Engineer: The target is a Bacillus protein containing a gamma-butyrobetaine hydroxylase-like N-terminal domain, and this sequence may be just one domain of it. The site is a face of beta strands bordered by loops.

Target sequence: MFTVFDIGPWVIEADAAETRKQHEKPWDDRCDCANCRNFSEAMNLLPAEKTRLFTQFGIRPSVCHDVGEIGKENGLHHYAGSYPIVGRLGEGWPKSHIEKAGDIRFSFSLPSTRFFIPKDFPDPIIHLDFSLLLPWVLEEDAD

Starting minibinder, 70 residues: QDKEEKRELLLFLFLFFLRRVRALFKDFKSQAEDKKNPEEFKAAFRKFVEELYELLREFIDSFREVFKRQ

The two are predicted to dock like this:
């Protein structure tokens, strides 16, 4: 069921239940490198209130199809990525704007290509684009 | 404040663009290593170039939008 979310300058119509259903599907092309595994584990360790930005849309924060490390800062790993959401952006949405949720920077955008979207993800589709700093939490060393 | 916010936005856009270009290149490398004949290689390269142009166009459009607000 689609509901309305007002976040910063964005008005979003999204189906959180359908988005969650899609994010619970197994992926056969998921990256298994140390950086991606660290992202998944570090996101699982975050308190629920810190990930509400994502979970309100049905996103599973530890399961990201399109994420990667873009640098390091003071021993923390700087990740950026995009989660797909079953939803629409209201007219007049700002194309070049970021908001903050705690230490998470984020924006919403429309997909221009399906390359970065999980196979068979249903339309309509928007992206929640994000970046944040996460600690290294794996037993193995970073790549 | 306004200059710092613009700087943060530009950095966000640029790093997001670079990360996705890196992902496209890794996909192309994987495809190229697995290619059995020249025609399959050419198809993989064309797809890579097409997707790269899409990312670049999105980045340039977004970059221009930041400066329209001045």
């Amino acid at each position: 069921m689609f509901t309305v979310f007002d976040i910063g300058p964005w008005v979003i119509e999204a189906d959180a239940a359908e988005t969650r259903k899609q994010h619970e599907k197994p992926w056969d092309d998921r990256c298994d490198c140390a950086n991606c595994r660290n992202f998944s584990e570090a996101m699982n360790l975050l308190p629920a209130e810190k990930t509400r930005l994502f979970t309100q849309f049905g996103i599973r924060p530890s399961v990201c199809h399109d994420v990667g490390e873009i640098g390091k800062e003071n021993g923390l790993h700087h990740y950026a990525g995009s989660y797909p959401i079953v939803g629409r952006l209201g007219e007049g949405w700002p194309k070049s704007h970021i908001e903050k949720a705690g230490d998470i920077r984020f924006s919403f955008s429309l997909p221009s290509t399906r390359f970065f979207i999980p196979k068979d993800f249903p339309d309509p589709i928007i992206h929640l684009d994000f970046s944040l700093l996460l600690p290294w939490v794996l037993e193995e060393d970073a790549d | 404040q306004d200059k710092e916010e613009k700087r943060e936005l530009l950095l966000f856009l640029f790093l997001f663009f670079l990360r996705r270009v890196r992902a496209l290149f890794k996909d192309f490398k994987s495809q190229a290593e697995d290619k059995k004949n020249p025609e399959e290689f050419k198809a993989a390269f064309r797809k890579f170039v097409e997707e790269l142009y899409e990312l670049l166009r999105e980045f340039i459009d977004s970059f221009r939008e930041v400066f329209k607000r001045q």

How do the two fit together?

Analyst: All the structures and binding outcomes here are computed, and none is a measurement. The binder's first helix lies across the strands, with its Phe12, Phe16 and Arg19 against them. Its second helix reaches the target loops around Ser96 and Ser112. Each trial is made from the best design so far and compared with it.

Engineer: The first trial changes binder Leu13 to Gln, Leu15 to Thr and Glu58 to Gln. What happens?

Analyst: It underperforms in silico, so the starting design stays. Gln13 gains a hydrogen bond to target Ser96, Gln58 adds one to the backbone of target Leu110, and Thr15 still meets target Ile70. Added hydrogen bonds evidently do not guarantee improvement, though no single mutation can be blamed.

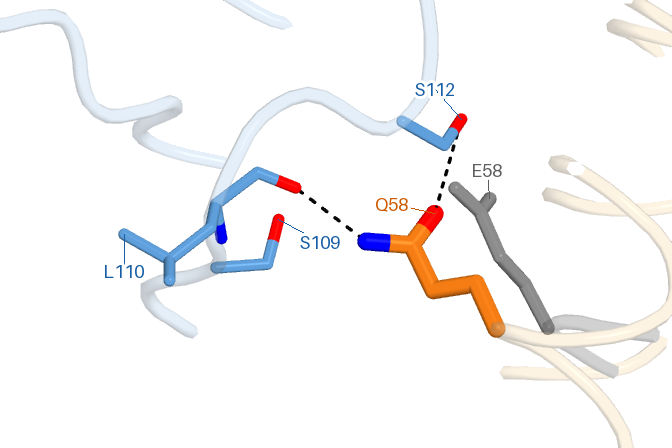
Binder Glu58 to Gln near target Leu110 and Ser112, with the old side chain gray, the new one orange and target residues blue. Each close-up shows one of several predicted models, with close polar atoms joined by dashes; some don't hold up in repeat predictions, and the text doesn't count them.

Engineer: What about Glu51 to Asn alone?

Analyst: That is predicted to boost binding, and it is carried forward. This second-helix position gives up a hydrogen bond to target Thr113 and now only grazes that residue and target Phe115. The contacts do not explain the gain, though shedding a negative charge beside this partly hydrophobic loop may help.

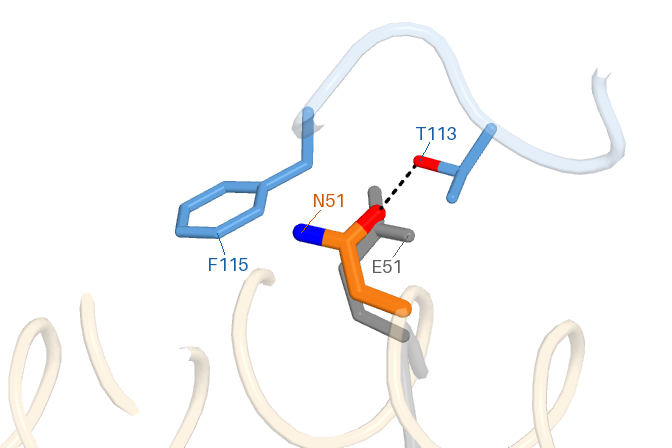
Binder Glu51 to Asn beside target Thr113 and Phe115.

Engineer: And Arg20 to Lys, Asn51 to Ser and Glu65 to Gln?

Analyst: The set is computed to be strongly unfavorable and is dropped. Lys20 stays against target Phe116 but lacks arginine's salt bridge to target Asp66 and hydrogen bond to target Ser82, so keeping the charge does not preserve the interactions. Ser51 touches target Thr113, while Gln65 withdraws from target Lys95. Any of these could contribute.

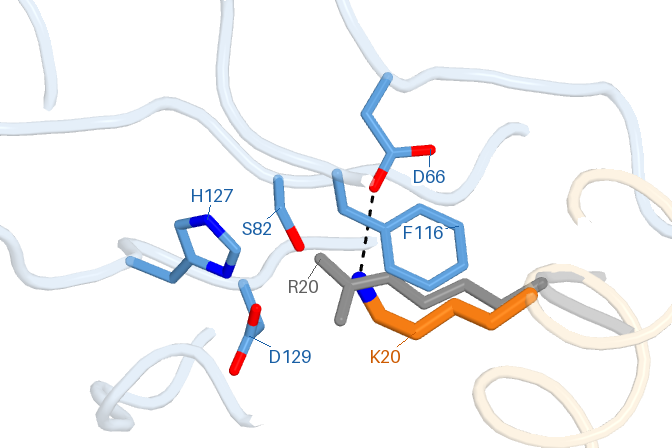
Binder Arg20 to Lys among target Asp66, Ser82 and Phe116.

Engineer: How does Leu15 to Ser fare by itself?

Analyst: It is predicted to diminish binding, so leucine stays. Both side chains reach from the first helix to target Ile70, but small, polar serine probably covers that hydrophobic residue less well in this design.

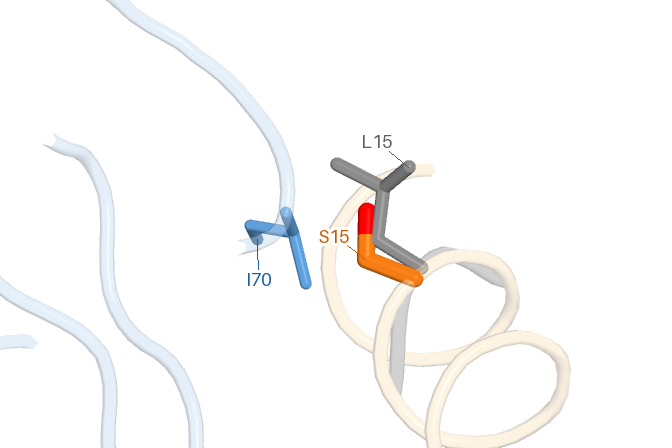
Binder Leu15 to Ser next to target Ile70.

Engineer: What comes of Arg20 to Val, Ala23 to Phe and Arg69 to Ser?

Analyst: The variant underperforms badly in silico and is set aside. It cannot be placed reliably on the target, so its contacts are unknown. Beforehand, Arg20 bonds with target Asp66 and Ser82, Arg69 with the backbone of target Ser96, and Ala23 skims target Phe115 and Phe116. A bulky ring might crowd that loop, but this is conjecture.

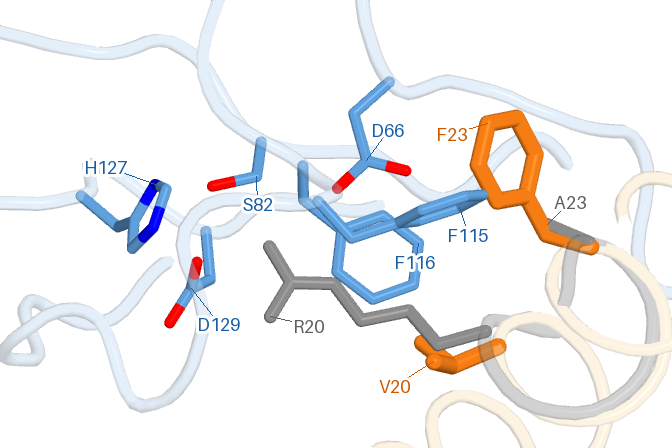
Binder Ala23 to Phe and Arg20 to Val, overlaid on the earlier design's pose, near target Asp66, Phe115 and Phe116.

Engineer: How about Leu9 to Thr, Arg20 to Met and Ser62 to Lys?

Analyst: Together they are computed to be favorable, and all are kept. Met20 gives up arginine's polar bonds but still lies against target Phe116, a suitable partner for a flexible nonpolar chain. Lys62 hydrogen bonds to the backbone of target Lys95, and Thr9 trades target His97 for Ile98. Binder Glu65 also gains hydrogen bonds to target Ser96. The credit cannot be divided.

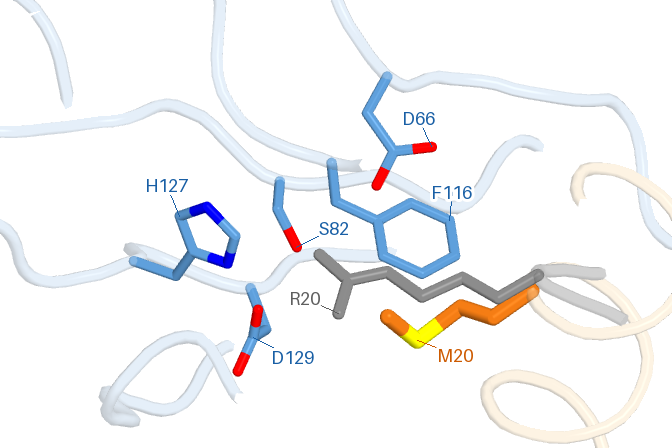
Binder Arg20 to Met with target Asp66, Ser82 and Phe116.

Engineer: Next come Leu24 to Phe, Leu55 to Gln and Arg69 to Glu. What is the result?

Analyst: They are predicted to diminish binding sharply and are discarded. Phe24 meets target Thr113 in place of Phe115, Gln55 bonds to target Ser112, and Glu69 has no lasting partner. Farther away, binder Arg19 and Arg22 lose contacts along target Gly68 to Ile70, which suggests that the first helix shifts.

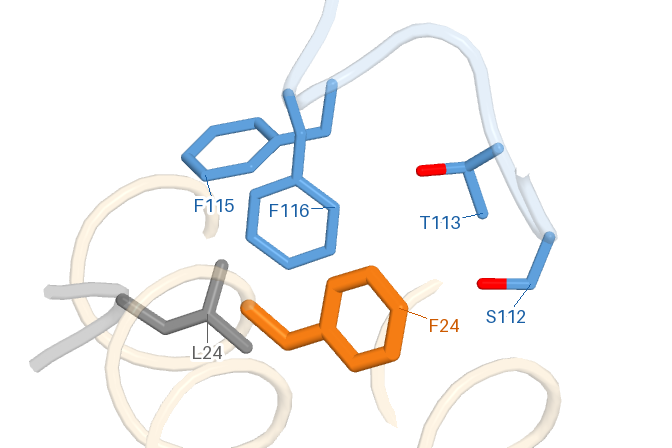
Binder Leu24 to Phe near target Thr113, Phe115 and Phe116.

Engineer: And Arg19 to Asn, Glu65 to Ser and Arg69 to Lys?

Analyst: This trial underperforms the best design so far in silico. Asn19 keeps the hydrogen bond to the backbone of target Ala80 but loses the salt bridge to target Asp66. Ser65 still bonds to target Ser96 yet lets go of that loop's backbone, perhaps because it is too short. Lys69 makes no stable contact.

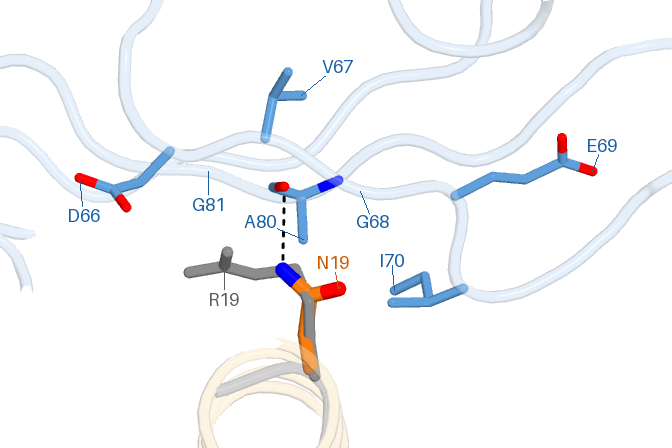
Binder Arg19 to Asn beside target Asp66, Ile70 and Ala80.

Engineer: What do Lys26 to Tyr, Asn51 to Val and Glu58 to Pro do?

Analyst: The combination is computed to be unfavorable and is not kept. Tyr26 finds no steady partner, and Val51 adds contact with target Phe115. Pro58 loses the hydrogen bond to target Ser112. Proline also lacks the backbone amide hydrogen that holds a helix together, so it may distort the second helix.

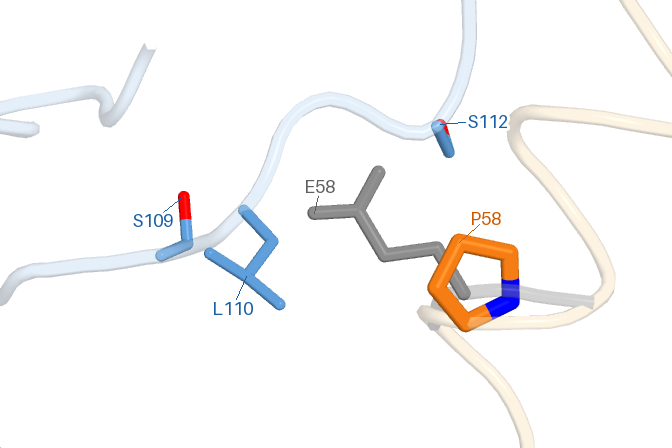
Binder Glu58 to Pro near target Leu110 and Ser112.

Engineer: What about Phe16 to Ile, Arg19 to Met and Gln70 to Pro?

Analyst: This variant outperforms in silico and becomes the best design so far. Ile16 keeps target Asp129 and Phe130 but leaves target Ala80 and Gly81. Met19 covers those small residues along with target Asp66 and Val67, giving up arginine's salt bridge and hydrogen bond. Binder Phe12 gains target Phe106 and Ser107, and binder Leu15 gains target His78, so the helix may sit more snugly. Position 70 has no steady contact before or after, and no mutation's effect is isolated.

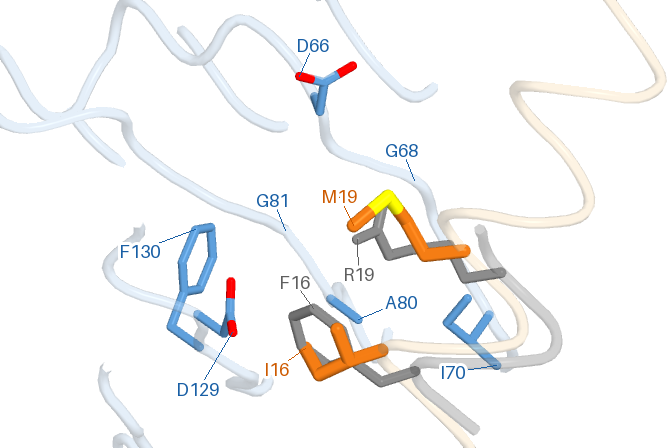
Binder Arg19 to Met and Phe16 to Ile over target Asp66, Ala80, Gly81 and Phe130.

Engineer: How do Asn51 to Asp, Glu54 to Asn and Lys62 to Tyr compare?

Analyst: They are computed to be highly unfavorable and are left behind. Asp51 moves from target Thr113 to Phe115, and Asn54 loses target Ser112 and Thr113. Tyr62 exchanges contact with target Lys95 for a bond from its own backbone to target Ser96, while binder Glu65 loses its hydrogen bonds there. Disturbing both loops at once may explain the size of the drop.

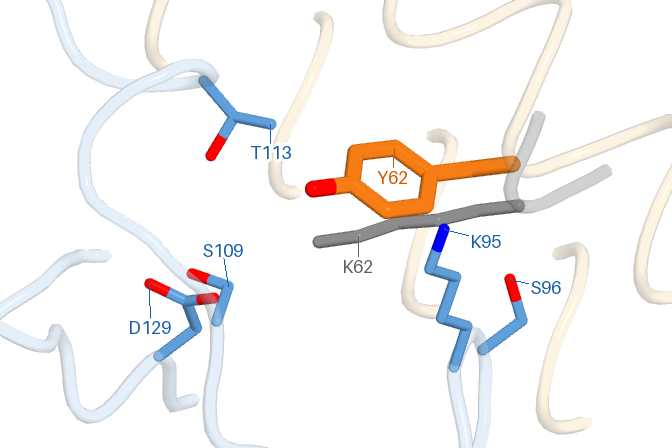
Binder Lys62 to Tyr with target Lys95 and Ser96.

Engineer: And Leu24 to Ile, Glu58 to Asp and Glu65 to Ala?

Analyst: Predicted binding is about the same, so nothing is adopted. Ile24 preserves the contacts with target Phe115 and Phe116. Asp58 touches target Ser112 without the hydrogen bond, and Ala65 gives up the bonds to target Lys95 and Ser96. Those bonds seem dispensable here, although a new one from binder Asn51 to target Thr113 could compensate.

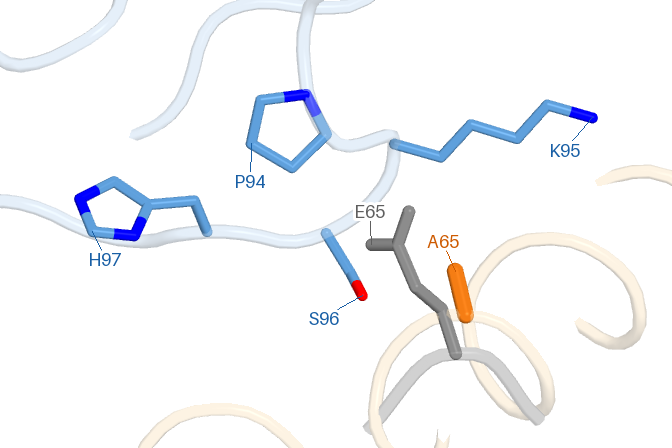
Binder Glu65 to Ala beside target Pro94, Lys95 and Ser96.

Engineer: What if Glu65 to Ala comes with Leu15 to Ser and Leu18 to Arg?

Analyst: That is computed to be neutral, and the best design so far stands. Ala65 again loses its bonds, and Ser15 only brushes target Ile70 and His78. Arg18 keeps leucine's contact with target Ile70 and adds a hydrogen bond to its backbone, with no net benefit for the set.

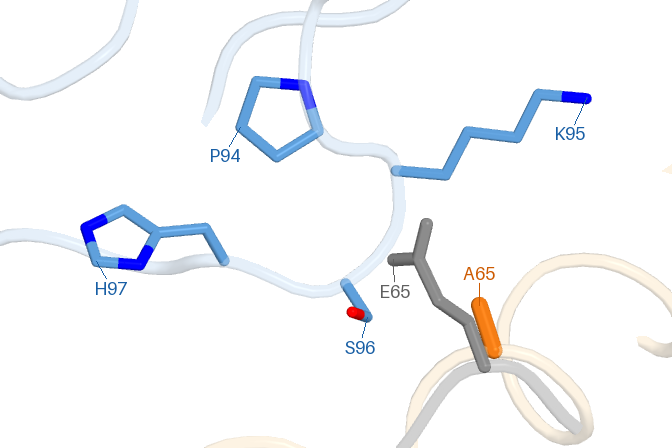
Binder Glu65 to Ala at the target loop from Pro94 to His97.

Engineer: How about Glu54 to Ala, Glu58 to Asp and Glu65 to Asp?

Analyst: The variant performs about equally in silico and is not retained. Ala54 loosens contact with target Ser112 and Thr113, and Asp58 loses its bond to target Ser112. Asp65, though shorter, reproduces glutamate's contacts. These second-helix positions appear to tolerate trimming.

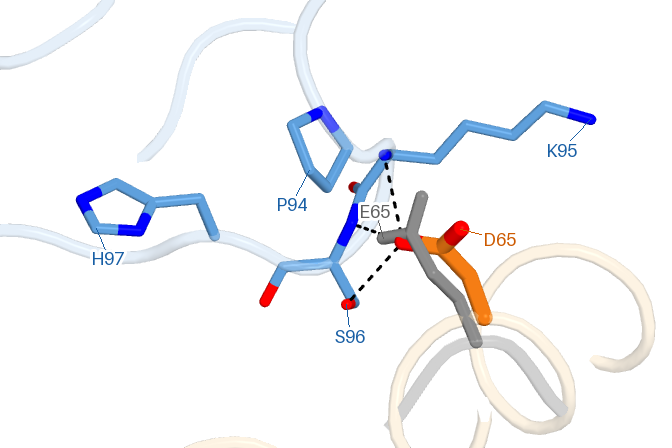
Binder Glu65 to Asp near target Pro94, Lys95 and Ser96.

Engineer: And Met20 to Gln, Asp61 to Glu and Glu65 to Asp?

Analyst: They are predicted to leave binding essentially unchanged, so the design stays as it is. Gln20, similar in length to methionine, still rests on target Phe116. Glu61 loses the salt bridge to target Lys95, while Asp65 keeps the hydrogen bonds to that loop. The bridge therefore seems inessential.

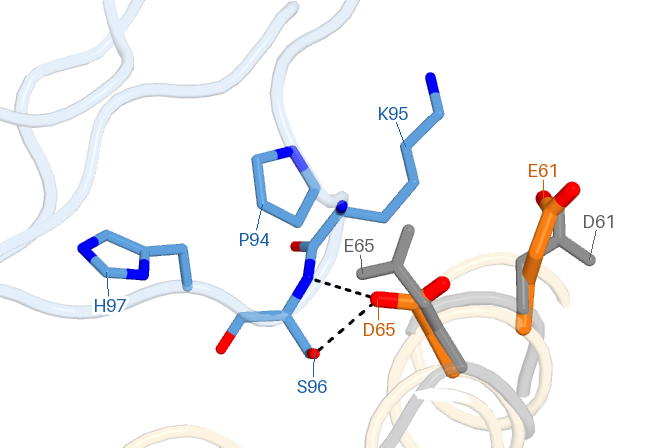
Binder Glu65 to Asp and Asp61 to Glu beside target Lys95 and Ser96.

Engineer: What follows from Glu8 to Gln, Phe12 to Leu and Leu15 to Ala?

Analyst: These first-helix mutations are predicted to diminish binding and are dropped. Gln8 replaces salt bridges to target Lys100 and Arg105 with a hydrogen bond to the latter. Leu12 loses target Ser107 and Asp129, and Ala15 scarcely reaches target Ile70. Lost charge pairing and reduced coverage of the strands are both plausible causes.

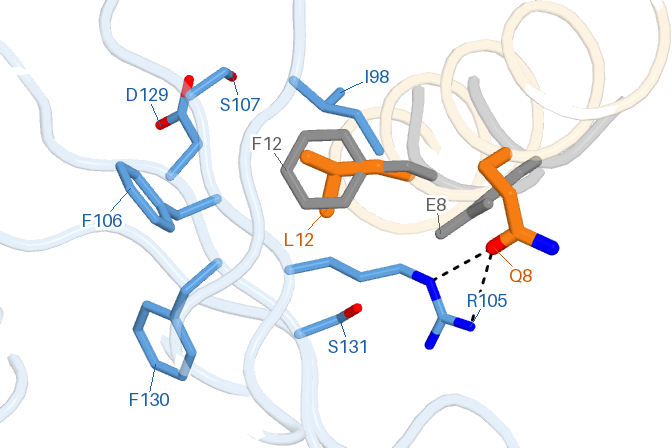
Binder Phe12 to Leu and Glu8 to Gln over target Arg105, Ser107, Asp129 and Phe130.

Engineer: What does Leu15 to Ser do alone in the current design?

Analyst: This time it is computed to be neutral, and leucine remains. Ser15 has only glancing contact with target Ile70, His78 and Ala80. Since the same mutation is unfavorable in the earlier design, the intervening changes may make the interface less reliant on this position.

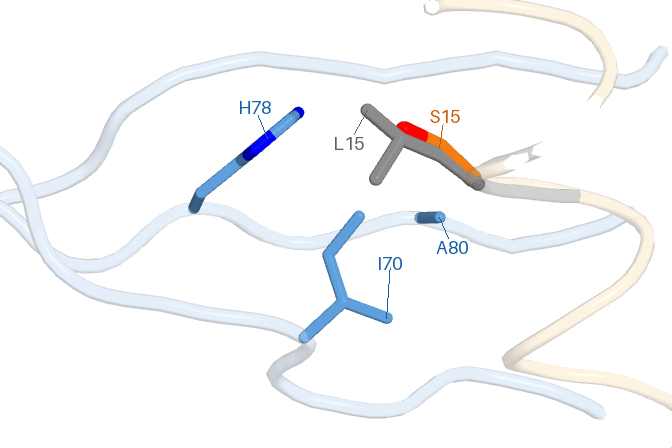
Binder Leu15 to Ser among target Ile70, His78 and Ala80.

Engineer: And Thr9 to Gln?

Analyst: It comes out about level in silico, so threonine stays. Thr9 lightly touches target Ser96 and Ile98, whereas the longer Gln9 settles against target Ile98 without evident benefit.

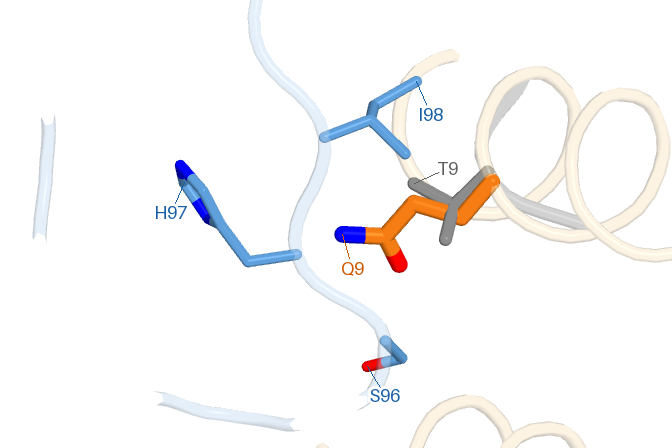
Binder Thr9 to Gln near target Ser96, His97 and Ile98.

Engineer: Which design is best overall?

Analyst: The one from the tenth trial, which far outperforms the start in silico and has a confidently predicted interface. It carries Leu9 to Thr, Phe16 to Ile, Arg19 to Met, Arg20 to Met, Glu51 to Asn, Ser62 to Lys and Gln70 to Pro.

Final sequence: QDKEEKRETLLFLFLIFLMMVRALFKDFKSQAEDKKNPEEFKAAFRKFVENLYELLREFIDKFREVFKRP

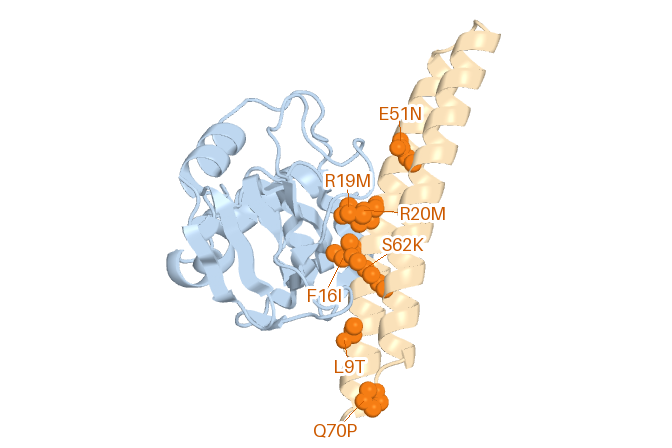
The final complex, with the target pale blue, the binder pale orange and side chains that differ from the start as orange spheres.

Engineer: So what does this target want from a binder?

Analyst: The predictions favor a largely nonpolar helix face across the strands. That means aromatic Phe12 near target Phe106 and Phe130, Ile16 beside it, and flexible Met19 over target Ala80 and Gly81. Binder Met20 and Leu24 cover the target's Phe115 and Phe116 loop, with glutamine and isoleucine tolerated respectively, while acidic Glu8 pairs with target Lys100 and Arg105. Most of this evidence comes from grouped mutations.

On the binder's second helix, the predictions favor neutral Asn51 over glutamate, the only gain traced to a single mutation, and they accommodate Lys62 against target Lys95. Several polar contacts from binder positions 58, 61 and 65 appear expendable, and the need for Leu15 depends on its surroundings. The sets to avoid include those that put proline at binder position 58, add aromatic bulk at 23, 24 or 62, or shrink Phe12 while removing the charge of Glu8.